# A nanobody on the aromatic face of a Pseudonocardiaceae immunity protein

The surface this nanobody covers is a patch of β-strands bearing tryptophan and tyrosine side chains, bordered by loops and a helix. It belongs to an Immunity protein 35 domain-containing protein from a Pseudonocardiaceae bacterium. All structures and binding effects described here come from prediction, with no laboratory measurement behind them.

Target: MNLHVLDETLRRLGIPTTLVSLGSGVDSAWCVVPADSGSWEVYWLSQGTTYSHVVLDDEPTACYCLLGKLVYDQVLAGEFELPG

Starting nanobody: DVQLVESGGGLVHPGGSLRLSCAASGRTFLIRIIGWFRQAPGKDREFVAAIRWKSGRTYYADSVQGRFTISRDNDKNSVYLQMNSLKPEDTAVYYCAASFFPHFSPDEGLYDYWGRGTQVTVSS

Computed backbone of the complex, before any changes:
């Protein structure tokens, strides 16, 4: 799992990426970004402040973390249809 | 790309009631939390009440708990604040605000869109 695979996975699942920023911090969005230490960060960014901020050891872990958050958000929003 | 329009403000005596409305339009499918903040002259804007768009779970500031009720009407893309037992301290401009972030917070920095506000005055 990396940023490219995450982007492809979201598109194939029909999860919108209008509020997702992969690789950099963008306001009013979920962000997954590399940190100076070689770790990776996942957060929601709003007006210069981060929310639900976690620091993770590597890119695959950060990508799985954000994927889980986005899938769960779609379930809560009623946008994710159940199979069969 | 979400527009919020408040209505229902006015002048009322202490102990009275008002019902505020907030109509949402635009890309409303992005809204996760919607609610009310208020600002009295010379004071910071403060959280009043919020509701989760989908589930209807509600949150209240301690100062209004038991007196105010937030509700929603999905058919009209609207949120309401029923304000009962009003006190002079409730006098403020009331703002409707919406957040795309999936979790509740009273931090105004998490709210992406704001209405223009409606004046509520509680006076003898």
């Amino acid at each position: 799992m990396n940023l490219h695979v995450l982007d492809e996975t979201l598109r194939r699942l029909g999860i919108p990426t209008t509020l997702v920023s992969l690789g950099s911090g963008v306001d009013s969005a979920w962000c997954v970004v590399p940190a100076d230490s070689g770790s990776w960060e996942v957060y929601w960014l709003s007006q210069g402040t981060t929310y639900s901020h976690v620091v993770l050891d590597d890119e695959p872990t950060a990508c799985y973390c954000l994927l889980g958050k986005l899938v769960y958000d779609q379930v809560l929003a009623g946008e994710f249809e159940l199979p069969g | 790309d979400v527009q919020l329009v408040e209505s229902g403000g006015g002048l009322v005596h202490p102990g009275g009631s008002l019902r505020l409305s907030c109509a949402a339009s635009g890309r409303t499918f992005l809204i996760r939390i919607i609610g009310w903040f208020r600002q009295a002259p010379g004071k910071d804007r403060e959280f009043v009440a919020a509701i989760r768009w989908k589930s209807g779970r509600t949150y209240y500031a301690d100062s209004v708990q038991g007196r105010f009720t937030i509700s929603r009407d999905n058919d009209k893309n609207s949120v309401y604040l029923q304000m009962n037992s009003l006190k002079p301290e409730d006098t403020a401009v009331y703002y409707c605000a919406a957040s795309f972030f999936p979790h509740f917070s009273p931090d105004e920095g998490l709210y992406d869109y704001w209405g223009r506000g409606t004046q509520v005055t509680v006076s003898s």

Numbering runs sequentially along each chain, without an antibody scheme. Mutations are always in the nanobody, and each design is built on and compared with the reference, the best design so far.

## The CDR loops around the aromatic patch

The first design combines Arg27→Ser, Lys54→Gln and Phe101→Tyr, and is predicted to be tolerated, leaving the reference unchanged. Tyr101 keeps the ring's packing against target Trp30, Trp44, Tyr51 and Ser52, and adds a hydrogen bond to Ser52. Gln54 still rests on target Ala77, while Ser27 gives up only a glancing contact with target Thr18.

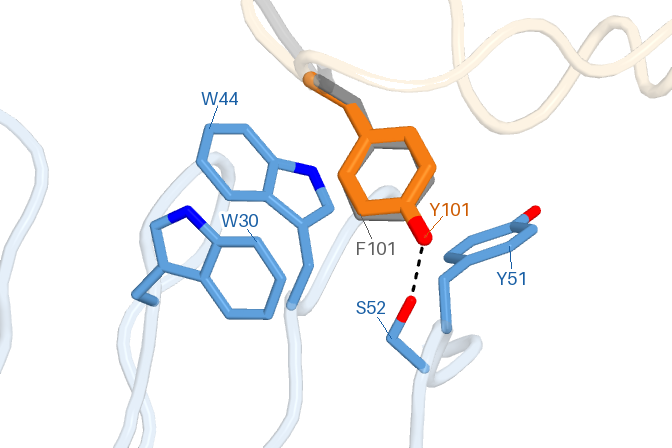
Phe101→Tyr beside target Trp30, Trp44, Tyr51 and Ser52, with the old side chain gray, the new one orange and the target's residues blue. Each close-up shows one of several predicted models, with close polar atoms joined by dashes; a bond that most other predictions lack is treated as absent in the text.

Ile34→Val is expected to leave affinity about the same, so the reference stays. Neither side chain touches the target consistently, and losing a methyl group here seems to matter little.

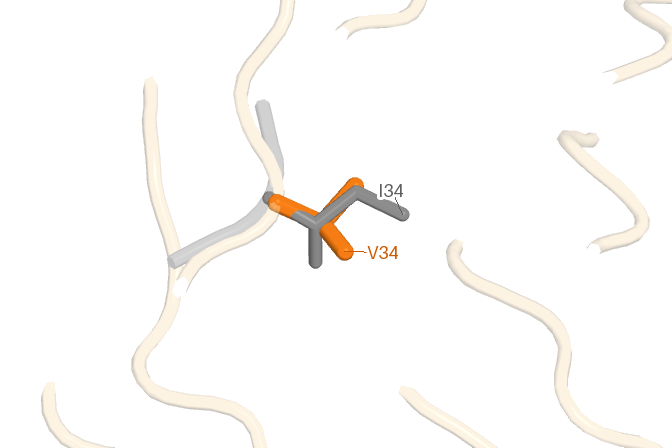
Ile34→Val, with no target residue near enough to draw.

Together, Phe101→Leu, Pro102→Asp and Gly109→Leu are predicted to be severely damaging. The complex cannot be modelled reliably, so explanations rest on the old contacts. Leucine lacks Phe101's flat ring, and Asp102 puts a charge where proline packed against target Trp30 and the acidic Asp73. Either could contribute, as could the added bulk at 109.

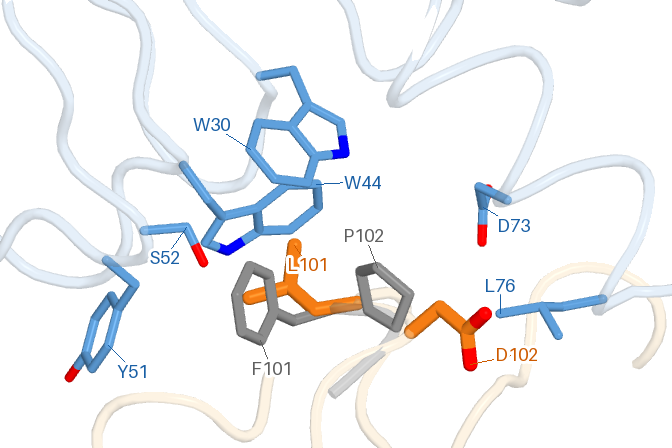
Phe101→Leu and Pro102→Asp overlaid on the reference pose, near target Trp30, Trp44, Tyr51 and Asp73.

Arg27→Lys, Phe101→Leu and Tyr111→Phe are expected to reduce affinity sharply, again without a dependable binding mode. Arg27 and Tyr111 only graze target Thr18 and Gln47, respectively, and their replacements are conservative. That makes the missing ring at 101 the likeliest cause.

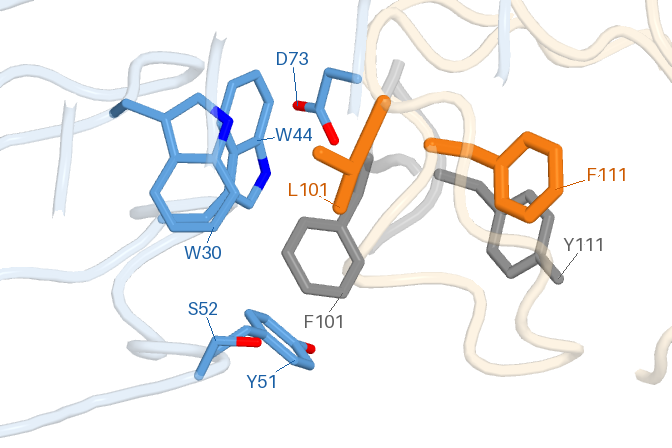
Phe101→Leu and Tyr111→Phe, with target Trp30, Trp44, Tyr51 and Ser52.

With Lys54→Pro, Phe101→Met and Leu110→Asn, the predicted damage is large, and the nanobody's placement is uncertain. Methionine is hydrophobic but may fit the aromatic patch less well than a ring. Asn110 also replaces a nonpolar partner of target Tyr51 with a polar one, and proline may distort CDR2.

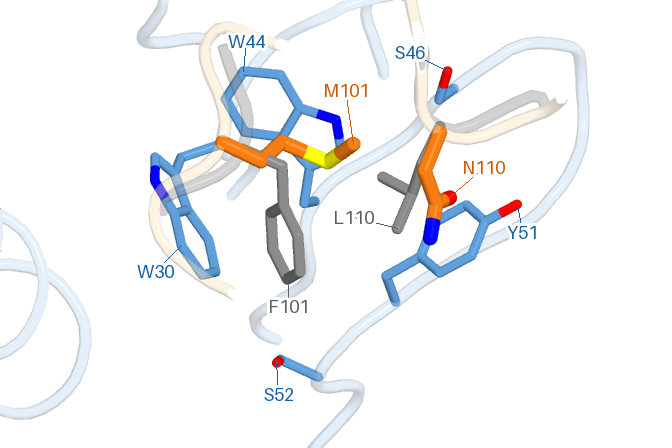
Phe101→Met and Leu110→Asn superimposed on the reference pose, by target Trp30, Trp44 and Tyr51.

The combination of Phe29→His, Phe100→Trp and Asp107→Phe is predicted to be highly damaging, and yields no trustworthy complex. Phe100 normally packs against target Leu19 and Trp44, where tryptophan may be too large. Phenylalanine at 107 cannot make aspartate's hydrogen bond to target Tyr51. Phe29 has no regular target contact to lose.

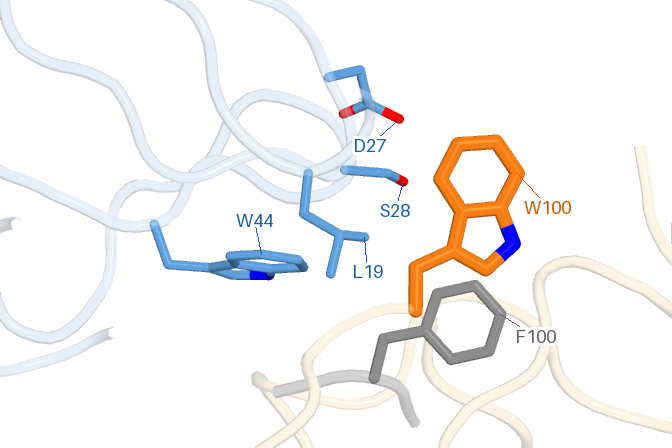
Phe100→Trp near target Leu19, Asp27, Ser28 and Trp44.

A steep reduction in affinity is expected from Phe101→Arg, Glu108→Asn and Asp112→Tyr. No clear binding geometry emerges. Arginine can stack on aromatic rings, but burying its charge in Phe101's place is probably costly. Tyr112 also puts a bulky ring where aspartate hydrogen-bonded to target Ser28, whereas Glu108 only brushed target Gln47.

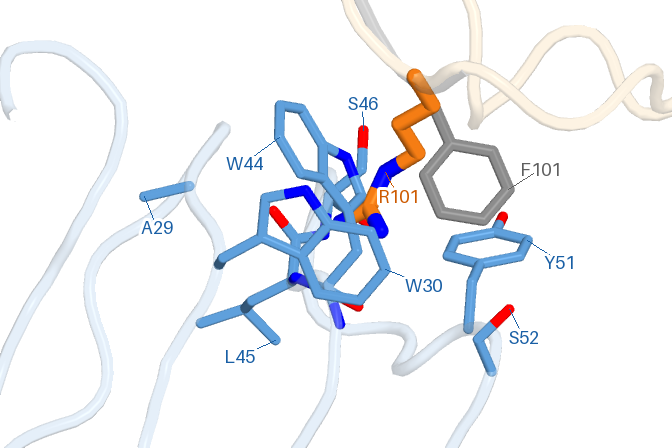
Phe101→Arg laid over the reference pose, among target Trp30, Trp44, Tyr51 and Ser52.

## The rim of the interface

Leu30→Thr, Lys54→Leu and Gly109→Tyr are predicted to be very damaging, with no reliable docking. Threonine is shorter and more polar than the leucine that meets target Leu19, and Leu54 changes the partner of target Ala77. Gly109 makes backbone hydrogen bonds with target Ser46 and Gln47, which a large ring might disturb. These effects cannot be separated.

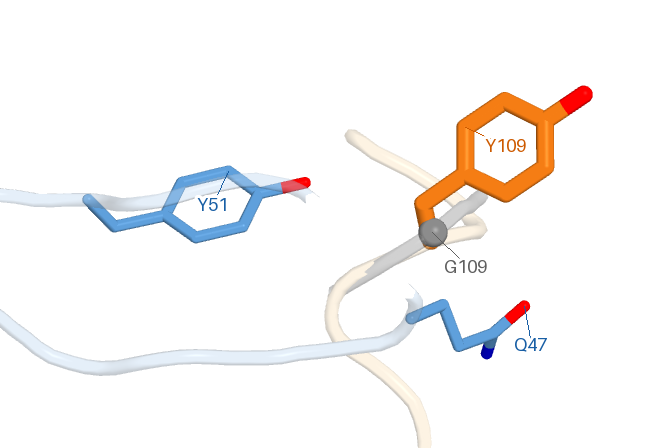
Gly109→Tyr next to target Gln47 and Tyr51.

Asp112→Ala is expected to enhance affinity, and this design becomes the reference. The hydrogen bond to target Ser28 disappears, and alanine makes only faint contact there. The contacts alone do not explain the gain. Possibly, stripping water from the carboxylate cost more than its hydrogen bond repaid.

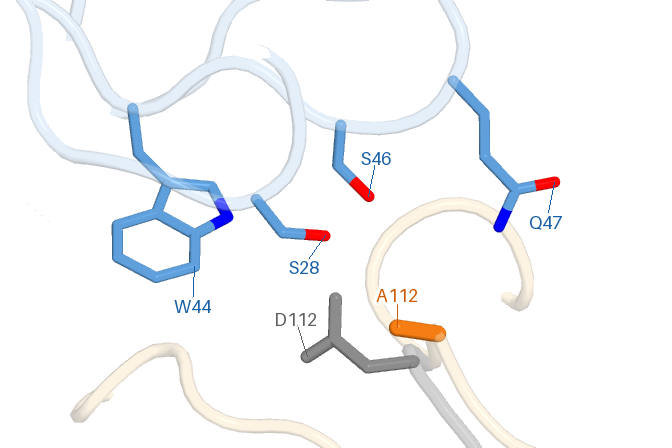
Asp112→Ala with target Ser28, Trp44, Ser46 and Gln47.

Lys54→Trp, Phe100→Ser and Glu108→Ser are expected to reduce affinity, so the Ala112 design remains the reference. Ser100 still touches target Trp44 but no longer reaches Leu19. Nanobody Pro102 and Asp107 also lose their packing against target Asp73 and Tyr51, respectively. Positions 54 and 108 keep their previous contacts, which points toward the lost ring at 100.

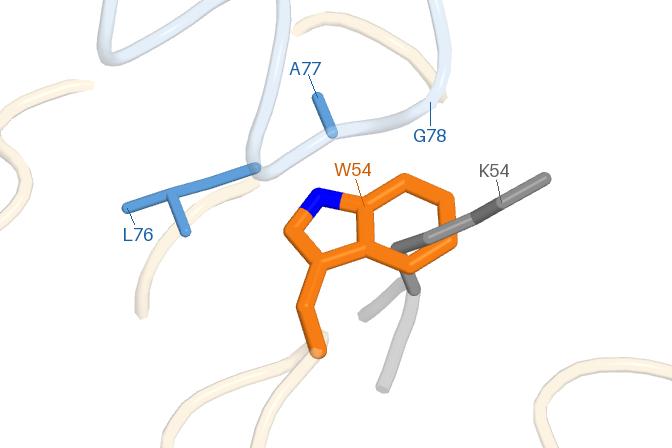
Lys54→Trp beside target Leu76, Ala77 and Gly78.

Introducing Asp107→Glu, Gly109→Leu and Leu110→Trp is predicted to be strongly damaging, and leaves the binding mode unresolved. All three enlarge residues in a stretch that holds target Tyr51 and the Ser46–Gln47 turn. Crowding is plausible, and the longer glutamate may misalign the hydrogen bond to Tyr51.

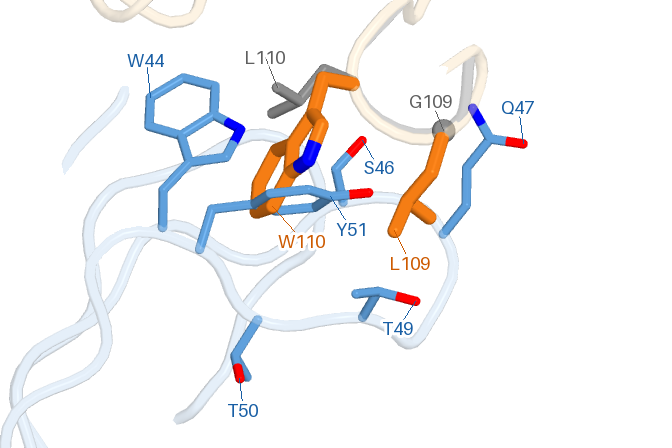
Gly109→Leu and Leu110→Trp placed on the reference pose, near target Ser46, Gln47 and Tyr51.

Lys54→Asn, Ser55→Gly and Gly109→Pro are predicted to be advantageous, and join Ala112 in a new reference. Asn54 keeps the contact with target Ala77 and adds a hydrogen bond to the backbone of Leu76, while Gly55 stays off the target. Pro109 preserves the backbone bonds to target Ser46 and Gln47, and nanobody Leu110 gains a backbone hydrogen bond with target Tyr51. Proline may steady the loop, but no single mutation can be credited.

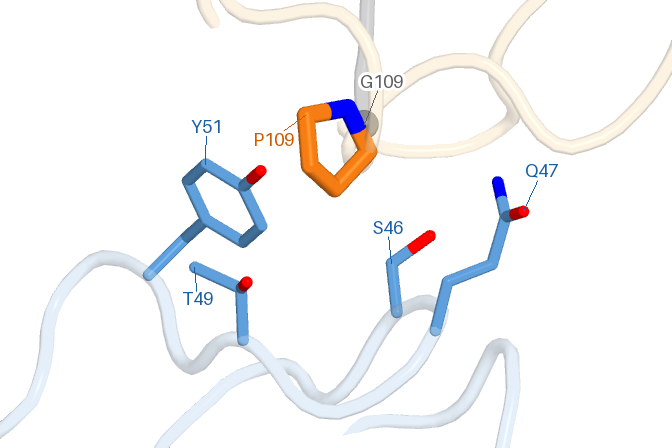
Gly109→Pro with target Ser46, Gln47, Thr49 and Tyr51.

## Contacts along the helix and strands

Affinity is expected to fall greatly with Phe101→Val, His103→Val and Pro109→Gln, which give no convincing complex. Short, branched valines replace both the ring against the target's tryptophans and the ring against its helical Tyr72, probably leaving gaps. Glutamine also removes proline's backbone restraint.

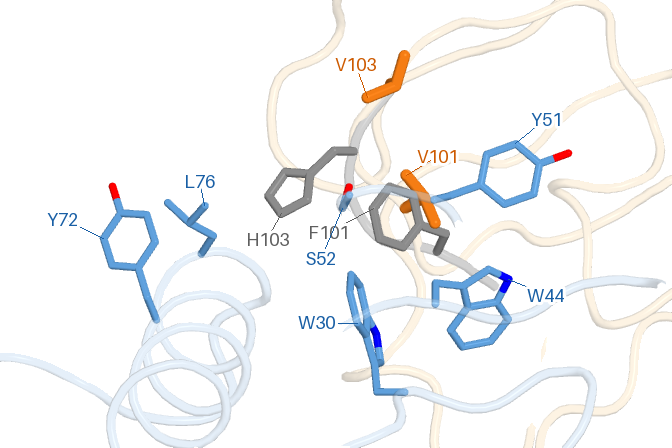
Phe101→Val and His103→Val facing target Trp30, Trp44, Tyr51 and Tyr72.

Arg32→Tyr, Leu110→Met and Ala112→Ile make a design in which the predicted damage is severe and the pose doubtful. Tyrosine cannot reproduce Arg32's salt bridge with target Asp73, a plausible cause. Altered packing on target Tyr51 at 110, or added bulk near target Ser28 at 112, may contribute.

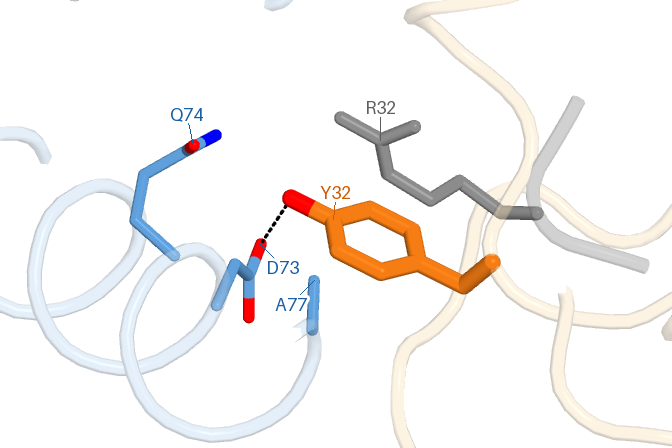
Arg32→Tyr near target Asp73, Gln74 and Ala77.

His103→Phe, Pro106→Asp and Pro109→Asn are expected to enhance affinity, and all three are carried into the reference. Phe103 packs on target Tyr72 as histidine did, perhaps more favorably because it is less polar. Asn109 retains the backbone bonds to target Ser46 and Gln47, and Asp106 makes no lasting contact. Backbone hydrogen bonds from nanobody Leu110 to target Tyr51 and from nanobody Tyr111 to target Gln47 are lost, so the contacts do not fully account for the gain.

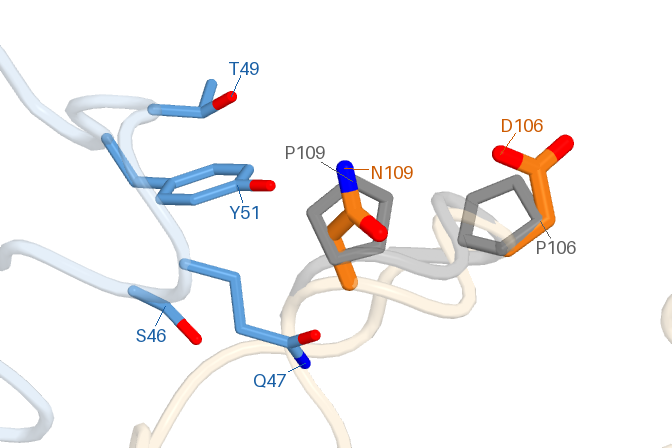
Pro109→Asn and Pro106→Asp, with target Ser46, Gln47, Thr49 and Tyr51.

Phe100→Asn alone is predicted to be severely damaging and is not kept. Asparagine still touches target Trp44 and hydrogen-bonds to the backbone of Ser28, but both it and nanobody Leu30 lose contact with target Leu19. Nanobody Asn54 shifts its hydrogen bond from target Leu76 to Ala77, and Asn109 gains contacts with target Ser46 and Gln47. These additions apparently cannot replace the hydrophobic cluster around Leu19.

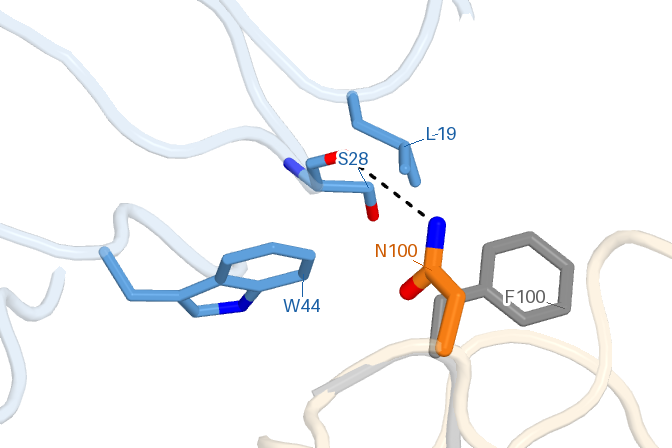
Phe100→Asn among target Leu19, Ser28 and Trp44.

## What this surface wants

The best design differs from the start by Lys54→Asn, Ser55→Gly, His103→Phe, Pro106→Asp, Gly109→Asn and Asp112→Ala. Its interface is modelled with confidence, and its predicted binding is far better.

Final nanobody: DVQLVESGGGLVHPGGSLRLSCAASGRTFLIRIIGWFRQAPGKDREFVAAIRWNGGRTYYADSVQGRFTISRDNDKNSVYLQMNSLKPEDTAVYYCAASFFPFFSDDENLYAYWGRGTQVTVSS

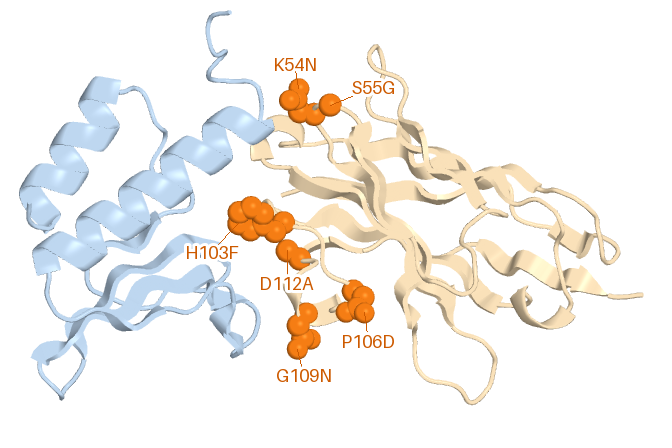
The final complex, with the target pale blue, the nanobody pale orange and side chains that differ from the start as orange spheres.

The predictions favor an aromatic CDR3 core: Phe100 against target Leu19 and Trp44, and Phe or Tyr at 101 against target Trp30, Trp44 and Tyr51. In the best design, Pro102 and Phe103 extend that packing over target Trp30 and Tyr72, and Leu30 helps cover target Leu19.

Around the core, the favored designs keep Arg32 paired with target Asp73, and both Asp107 and Leu110 on target Tyr51. Asn54 suits the backbone at the end of the target's helix, where nanobody Arg52 also packs on target Leu76. Position 109 binds through its backbone and accommodates Gly, Pro or Asn, while 112 does better with alanine than aspartate.

The predictions argue most directly against a small polar residue at 100. Nonaromatic residues at 101, bulky hydrophobic ones at 109 or 112, and loss of the salt bridge also look risky, though each appears only alongside other mutations.